# Substitutions in a minibinder against an AMP-binding enzyme C-terminal domain

The target was the AMP-binding enzyme C-terminal domain-containing protein from Nitrosospira sp. Nsp18.

Target sequence: MLGPILGRVDDVLTLPDGRRFAHHHAHALFMDFPLCAQFKFVQYPDGRLALRFLLRDGEASEAVRDAALARWRTRFAEVPLAVEFVDTIMPVDARTGKFKNIERLRAGPL

Starting binder sequence: HHLTEEEREDLEEEREMERTFNVDDAEWVLRMYKKALRRFQKEHGKVARRTVRELRRLIRLTKRALRRLEREERARNQ

This is the structural model for those sequences.
């Protein structure tokens, strides 16, 4: 089965425990995850981290979420991660035209 | 001084690895990329071949970054 869409140069996140997290960490964990068409880590303005998944051939399920969390915990067990399933292709970064596997979200406009 | 765009992108990526990783990160990422390479080498098709090519590139860059990080660690311990 084909690997997920991979981004290139991305932002670097600071995790709640102080460790740095770059797209290479994200690739190392999830580029060969079964059924993954696209993945992106996002960090919300309050520091919470989420993994957004697009699945190729399956529906979102507890089993897939558990497998993703188990994989995350092999390296980052102390850092909470929410798994969020998406149902459409996530867009490329408008400025660079490249897909980013990591994004720090800014506080929303008011 | 006549770097191609691809060579410049590789250099930038290697520098980012050096800035971001400690030795343990680089070793772990290298292991994971090698594991992924073994898995994708068993697959067929154009996308699999492109993925294998990208993984070989990433492994090369990660090895160079790891060597630099190891040298820096040794220098700090002298």
């Amino acid at each position: 089965m084909l690997g997920p869409i991979l981004g290139r140069v991305d932002d670097v996140l600071t995790l709640p425990d102080g460790r740095r997290f770059a797209h290479h960490h994200a690739h190392a964990l999830f580029m060969d995850f079964p059924l993954c068409a696209q993945f992106k880590f996002v960090q919300y303005p309050d520091g919470r981290l989420a993994l957004r998944f697009l699945l190729r051939d399956g529906e979102a399920s507890e089993a897939v979420r558990d497998a993703a969390l188990a994989r995350w915990r092999t390296r980052f067990a102390e850092v909470p991660l929410a798994v969020e399933f998406v149902d459409t292709i996530m867009p490329v970064d408008a400025r660079t035209g490249k897909f980013k596997n990591i994004e720090r979200l800014r506080a929303g406009p008011l | 001084h006549h770097l191609t765009e691809e060579e410049r992108e590789d250099l930038e990526e290697e520098r980012e690895m050096e800035r971001t990783f400690n030795v343990d990160d680089a070793e772990w990422v290298l292991r994971m990329y090698k594991k992924a390479l073994r898995r994708f080498q068993k697959e067929h098709g154009k996308v699999a071949r492109r993925t294998v090519r990208e993984l070989r590139r990433l492994i090369r860059l990660t090895k160079r970054a790891l060597r630099r990080l190891e040298r820096e660690e040794r220098a700090r311990n002298q």

All structures and effects on binding were predicted computationally rather than measured.

## E27->R

E27->R left predicted affinity essentially unchanged from that of the starting design, which remained the current lead. Binder position 27 lies in helix 2, and neither glutamate nor arginine made a lasting contact with the target, which probably explains why the charge reversal was tolerated.

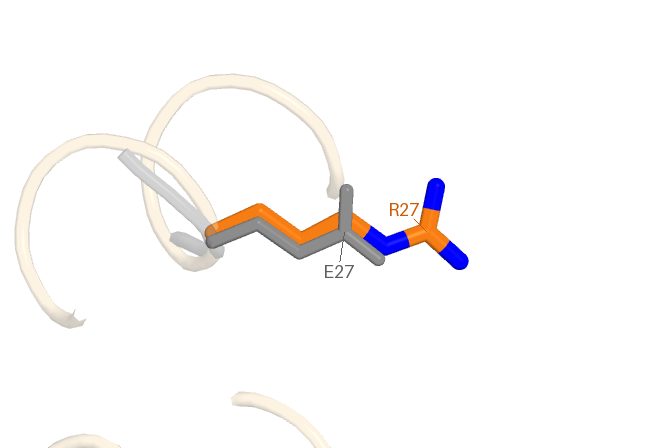
Binder substitution E27->R, with the old side chain in gray and the new one in orange; target residues, blue in the close-ups, are too distant to appear here. Throughout, dashed lines are the polar contacts of just the one model drawn; some don't hold up in repeat predictions, and the text doesn't count them.

## G45->S

The G45->S mutant was predicted to bind about as well as the current lead and was not retained. This binder loop position did not engage the target with or without the added hydroxyl side chain.

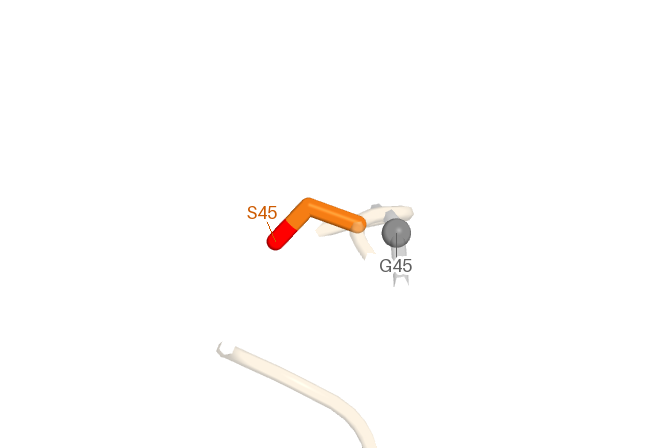
Binder substitution G45->S, with no target residue near enough to draw.

## D25->E

With D25->E, the modelled interaction held steady, and the current lead was kept. In binder helix 2, D25 formed a hydrogen bond to target H25 and a salt bridge with target R75. The longer glutamate kept the hydrogen bond but not the salt bridge, while binder Y33 gained a hydrogen bond to target H24. That gain, or the preserved negative charge, may have cushioned the loss.

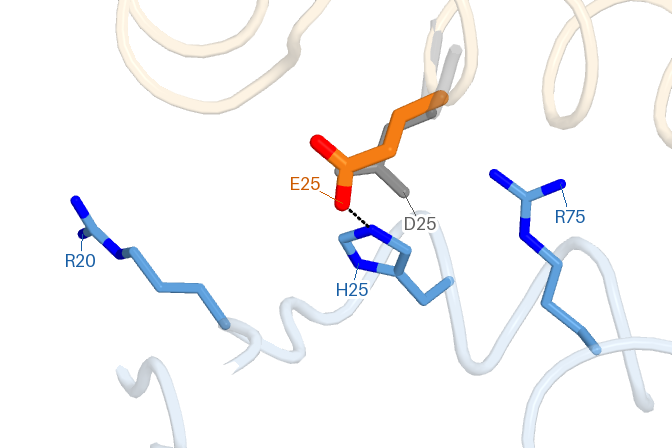
Binder substitution D25->E with target R20, H25 and R75.

## M17->F/F21->L

M17->F/F21->L had little effect on predicted affinity and was not carried forward. Phenylalanine at binder position 17, in helix 1, rested against target H24 as methionine had. Leucine at loop position 21 likewise preserved the contacts with target H24 and H25. Binder E13 lost its hydrogen bond to target H24, but the new nonpolar pair apparently covered the histidines adequately.

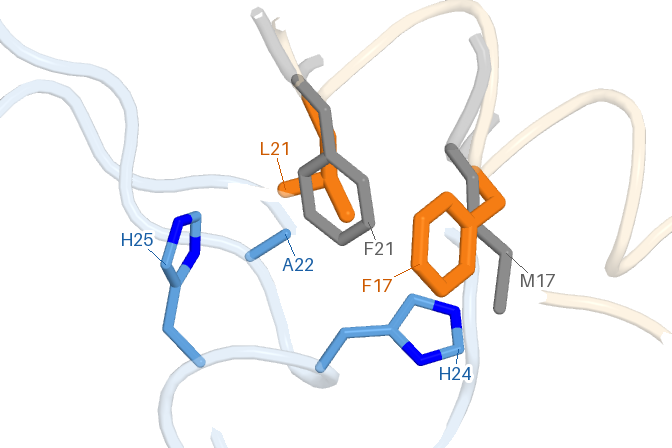
Binder substitutions M17->F/F21->L with target A22, H24 and H25.

## D25->W/A36->H

Predicted affinity fell sharply with D25->W/A36->H, and the mutant was discarded. Both positions lie in binder helix 2, where D25 had bonded to target H25 and R75, and A36 had only grazed target M31 and D32. The mutant could not be placed reliably on the target, so its contacts were unknown. Loss of the charge or crowding by either larger side chain could have been responsible.

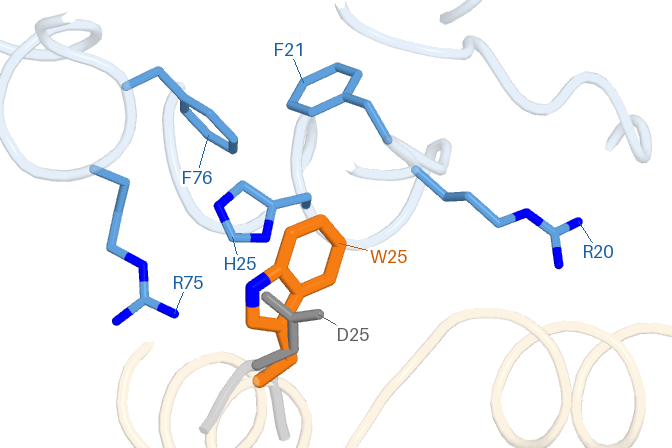
Binder substitution D25->W with target R20, F21, H25, R75 and F76.

## D24->N/Y33->A

D24->N/Y33->A was predicted to weaken binding greatly and was dropped. In binder helix 2, asparagine reduced the salt bridge between position 24 and target R75 to a hydrogen bond. Alanine removed the ring that had lain against target H27, A28 and M31. New contacts from binder E13, V29 and A36, to target H23, A28 and D32 respectively, did not compensate. The lost ring was a plausible cause, but could not be separated from the lost charge.

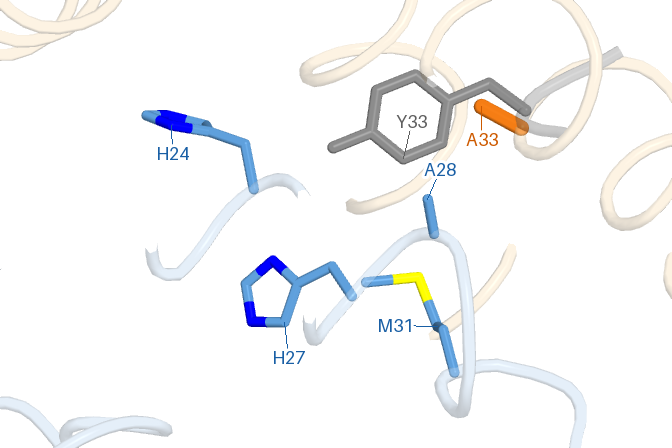
Binder substitution Y33->A with target H24, H27, A28 and M31.

## E43->Q

E43->Q made no appreciable difference to predicted binding, so the current lead stood. Neither the acid nor the amide at this binder loop position interacted consistently with the target, suggesting that the charge was dispensable.

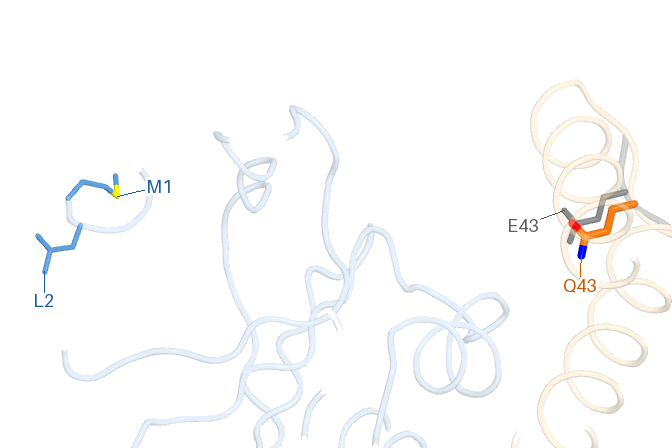
Binder substitution E43->Q with target M1 and L2.

## Y33->V/R57->D

The modelled interaction became much weaker with Y33->V/R57->D, which was not kept. Valine in binder helix 2 maintained none of the tyrosine's contacts with target H27, A28 and M31, and the binder settled in a different position. Binder residue 57, in helix 3, was off the interface in both forms, although its charge reversal might have acted indirectly. Two mutants lacking Y33 had now fared similarly, suggesting that small side chains could not reach this patch, though neither isolated the substitution.

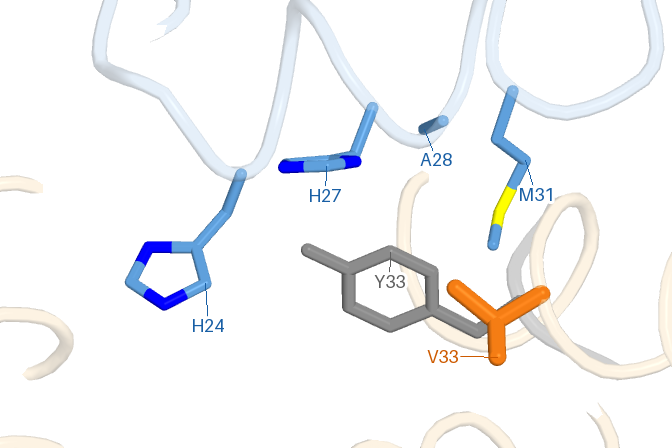
Binder substitution Y33->V with target H24, H27, A28 and M31.

## A48->G/E54->D

A48->G/E54->D was predicted to bind much like the current lead and did not replace it. Both positions are in binder helix 3 and had no persistent target partner before or after. Binder T20 and V29 picked up contacts with target A22 and A28, respectively, without evident benefit.

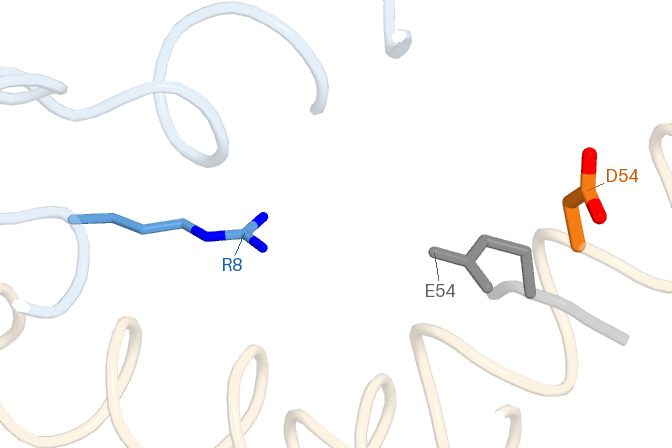
Binder substitution E54->D with target R8.

## E43->H

Predicted affinity was about the same with E43->H, and the substitution was set aside. Like glutamate and glutamine, histidine in this binder loop found no regular partner on the target. Elsewhere, binder A36 came to rest against target D32.

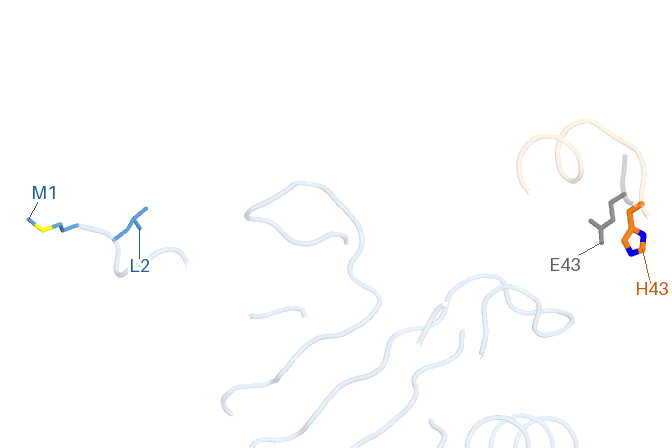
Binder substitution E43->H with target M1 and L2.

## D25->Q

D25->Q decreased predicted affinity and was not adopted. Glutamine in binder helix 2 kept the hydrogen bond to target H25 but could not form the salt bridge with target R75. Binder T20 gained a contact with target A22, and binder Y33 a hydrogen bond to target H27. The similarly sized glutamate had also lost the bridge, yet was tolerated. A negative charge near target R75 therefore seemed useful even without a direct ion pair.

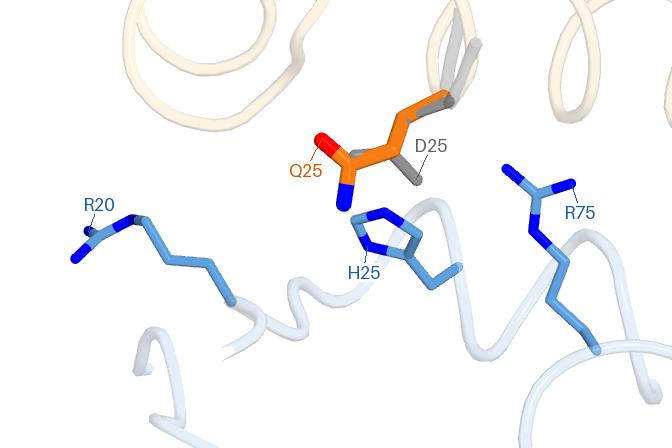
Binder substitution D25->Q with target R20, H25 and R75.

## E13->Q

The E13->Q mutant was predicted to bind neither better nor worse, leaving the current lead in place. In binder helix 1, E13 had lain against target H24 and hydrogen-bonded to it, whereas glutamine only brushed it. Binder T20 and V29 gained contacts with target A22 and A28, respectively. The hydrogen bond appeared to be nonessential, or offset by these gains.

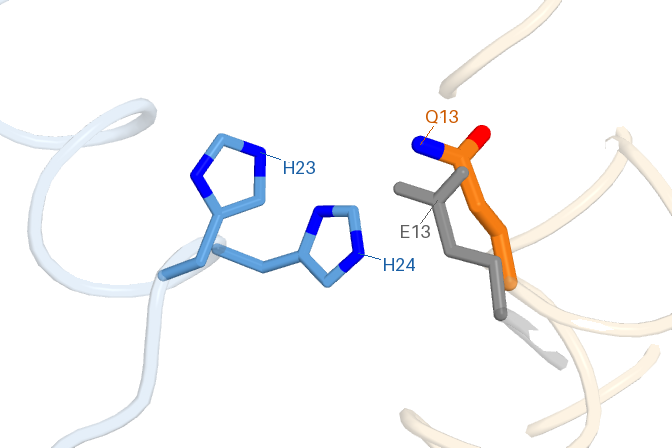
Binder substitution E13->Q with target H23 and H24.

## T62->L

T62->L increased predicted affinity, and this mutant became the current lead. Neither residue at this position in binder helix 3 made sustained contact with the target. However, binder E13 gained a hydrogen bond to target H23, and binder Y33 now lay against target H24 and hydrogen-bonded to it. Leucine is more hydrophobic than threonine and suits helices better, so it may have steadied the fold that presents these side chains. The contacts alone did not establish a mechanism.

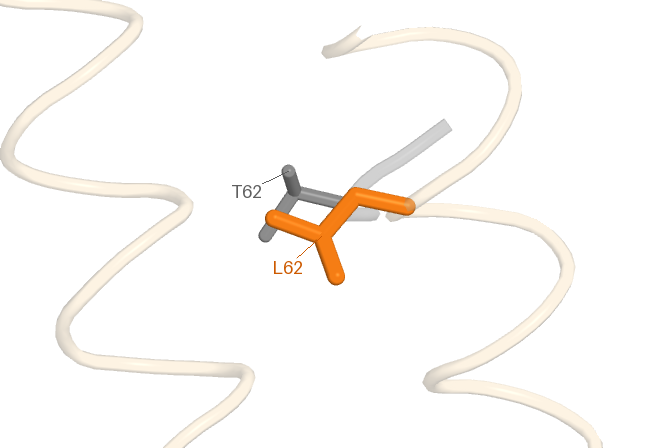
Binder substitution T62->L, with no target residue within drawing range.

## E13->L/T20->R

Compared with the current lead, now carrying T62->L, E13->L/T20->R was predicted to bind far worse and was discarded. In binder helix 1, leucine gave up the hydrogen bonds of E13 to target H23 and H24 and only skimmed H24. Arginine kept the contact of T20 with target V12 and added a hydrogen bond to the backbone of target R8. Binder V29 gained a contact with target A28, but binder R39 lost its salt bridge with target D32. Because E13->Q had been tolerated, a nonpolar residue at 13 or a bulky cation at 20 may have mattered more than the lost acid itself.

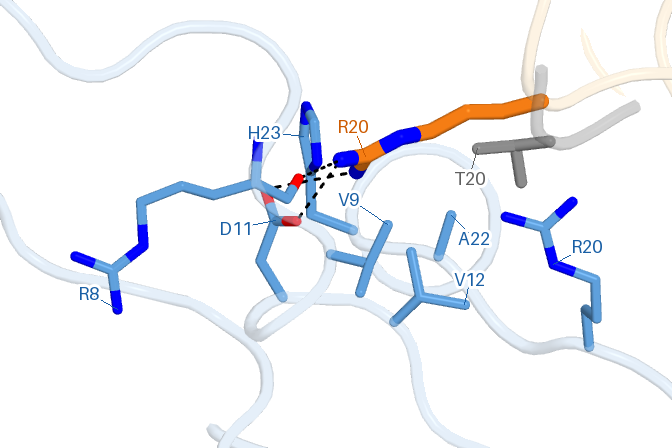
Binder substitution T20->R with target R8, V9, D11, V12, R20, A22 and H23.

## K42->A

K42->A did not noticeably alter the modelled interaction and was not carried forward. The lysine, in binder helix 2, had no stable target contact to lose, and alanine added none. Binder E16 gained a contact with target V9, to no apparent effect.

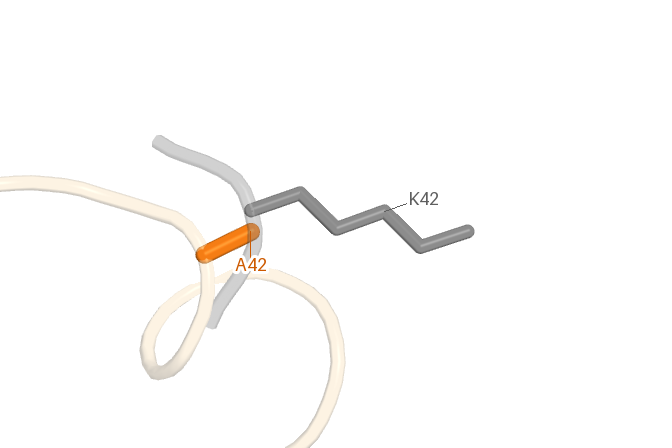
Binder substitution K42->A, with no target residue close enough to show.

## E13->D/D24->E

E13->D/D24->E was predicted to weaken binding, so the current lead was retained. The shorter aspartate in binder helix 1 lost all the contacts of E13 with target H23 and H24. Glutamate at position 24, in helix 2, preserved the salt bridge with target R75, and binder Y33 gained a contact with target A28. Since both charges were conserved, side-chain length was the likely issue, perhaps at position 13, although the substitutions were not tested separately.

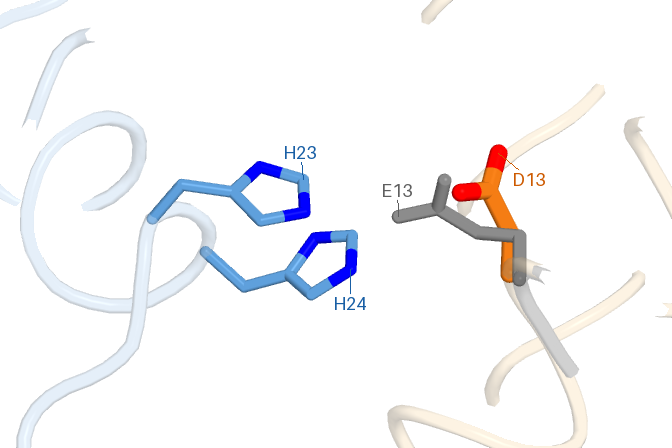
Binder substitution E13->D with target H23 and H24.

## M17->R

Predicted affinity decreased steeply with M17->R, which was dropped. Methionine in binder helix 1 had rested on target H24. Arginine instead lay along target L6, G7, R8 and V9, hydrogen-bonding to the backbone of the first three, and the binder moved on the target. Binder E13 lost its hydrogen bonds to target H23 and H24, and binder F21 left target H25 and met L6. Binder V29 and A36 gained contacts with target H24 and D32, respectively. The charged side chain seemed to favor a placement that sacrificed contacts with the histidines.

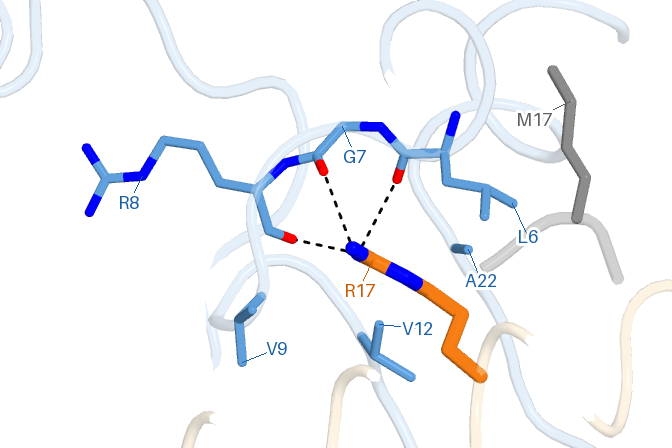
Binder substitution M17->R, with the old binder overlaid on the new pose, beside target L6, G7, R8, V9, V12 and A22.

## E6->Q/F21->L

The modelled interaction grew stronger with E6->Q/F21->L, which became the current lead. Binder position 6, in helix 1, stayed off the interface. In the loop, F21 had lain against target H24 and H25, whereas leucine made only glancing contact with target A22 and H25. The binder repositioned, bringing its E16 and V29 against target H24 and giving E16 a salt bridge with target K100. Binder E13 lost its hydrogen bond to target H23, and binder Y33 disengaged from target H24.

The smaller leucine may have allowed this rearrangement. However, F21->L had brought no gain alongside M17->F in the starting design, and neither substitution here was tested alone.

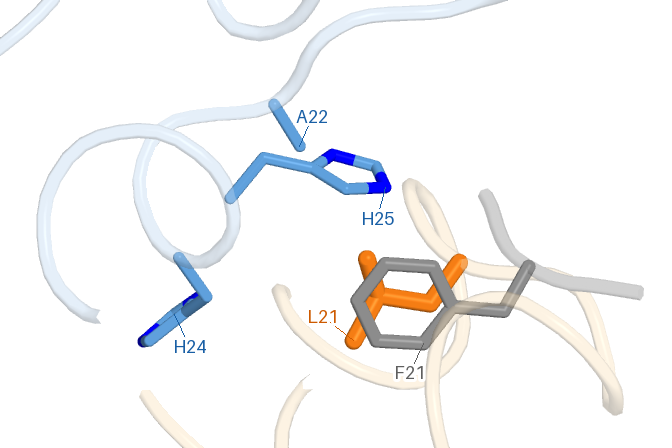
Binder substitution F21->L with target A22, H24 and H25.

## M17->F

Added to the current lead, M17->F lowered predicted affinity and was not kept. Phenylalanine in binder helix 1 still lay against target H24, but binder E13 lost its hydrogen bond to that histidine. The salt bridge from binder E16 to target K100 and the contact of binder V29 with target H25 also disappeared, while V29 gained target A28. The same residues at 17 and 21 had been tolerated in the starting design, so the rigid ring may have specifically disturbed the newer arrangement that flexible methionine accommodated.

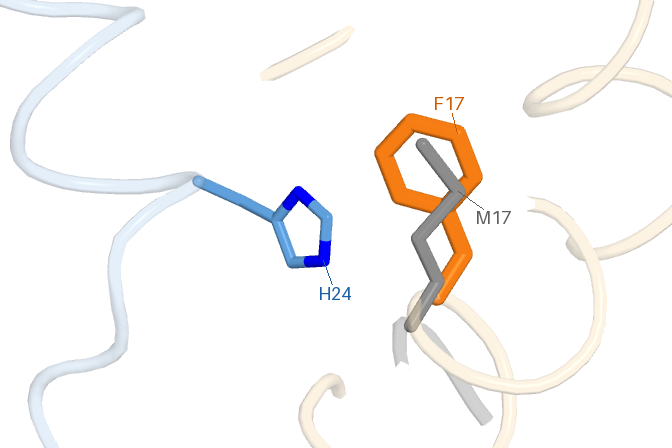
Binder substitution M17->F with target H24.

## Final design and target preferences

The best design overall carried E6->Q/F21->L/T62->L. It was predicted to bind better than the starting design, with a confidently modelled interface.

Final binder sequence: HHLTEQEREDLEEEREMERTLNVDDAEWVLRMYKKALRRFQKEHGKVARRTVRELRRLIRLLKRALRRLEREERARNQ

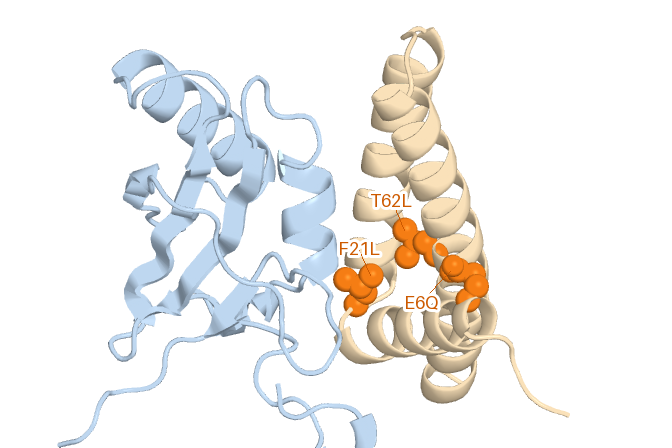
The final complex, with the target in pale blue, the binder in pale orange and side chains that differ from the start as orange spheres.

The predictions favored a binder that covered the target's histidine-rich helix with nonpolar and aromatic side chains. Binder M17 and V29 lay against target H24, and W28 against target H25, L29 and R75. Binder M32 covered target A28 and L29, Y33 spanned target H27, A28 and M31, and L55 and F40 met target M31 and D32, respectively. Of these positions, only 17 and 33 were varied. Methionine was preferred at 17, and the evidence pointed to a large ring at 33.

Complementary charges bordered this surface. The predictions favored an acid at binder position 25, beside target H25 and R75, and a long polar side chain at 13, beside target H24. Binder E16, R19 and R39 paired with target K100, D11 and D32, respectively, although none was substituted.

The predictions argued against arginine at binder position 17, phenylalanine there in the final design, and a neutral residue at 25. Less certainly, because they came in pairs, they disfavored small residues at 33, leucine or aspartate at 13, arginine at 20, and added bulk at 25 or 36. Most substitutions away from the interface made little difference, but the predictions favored leucine at 62, possibly because it supported the helices that carry the contacts.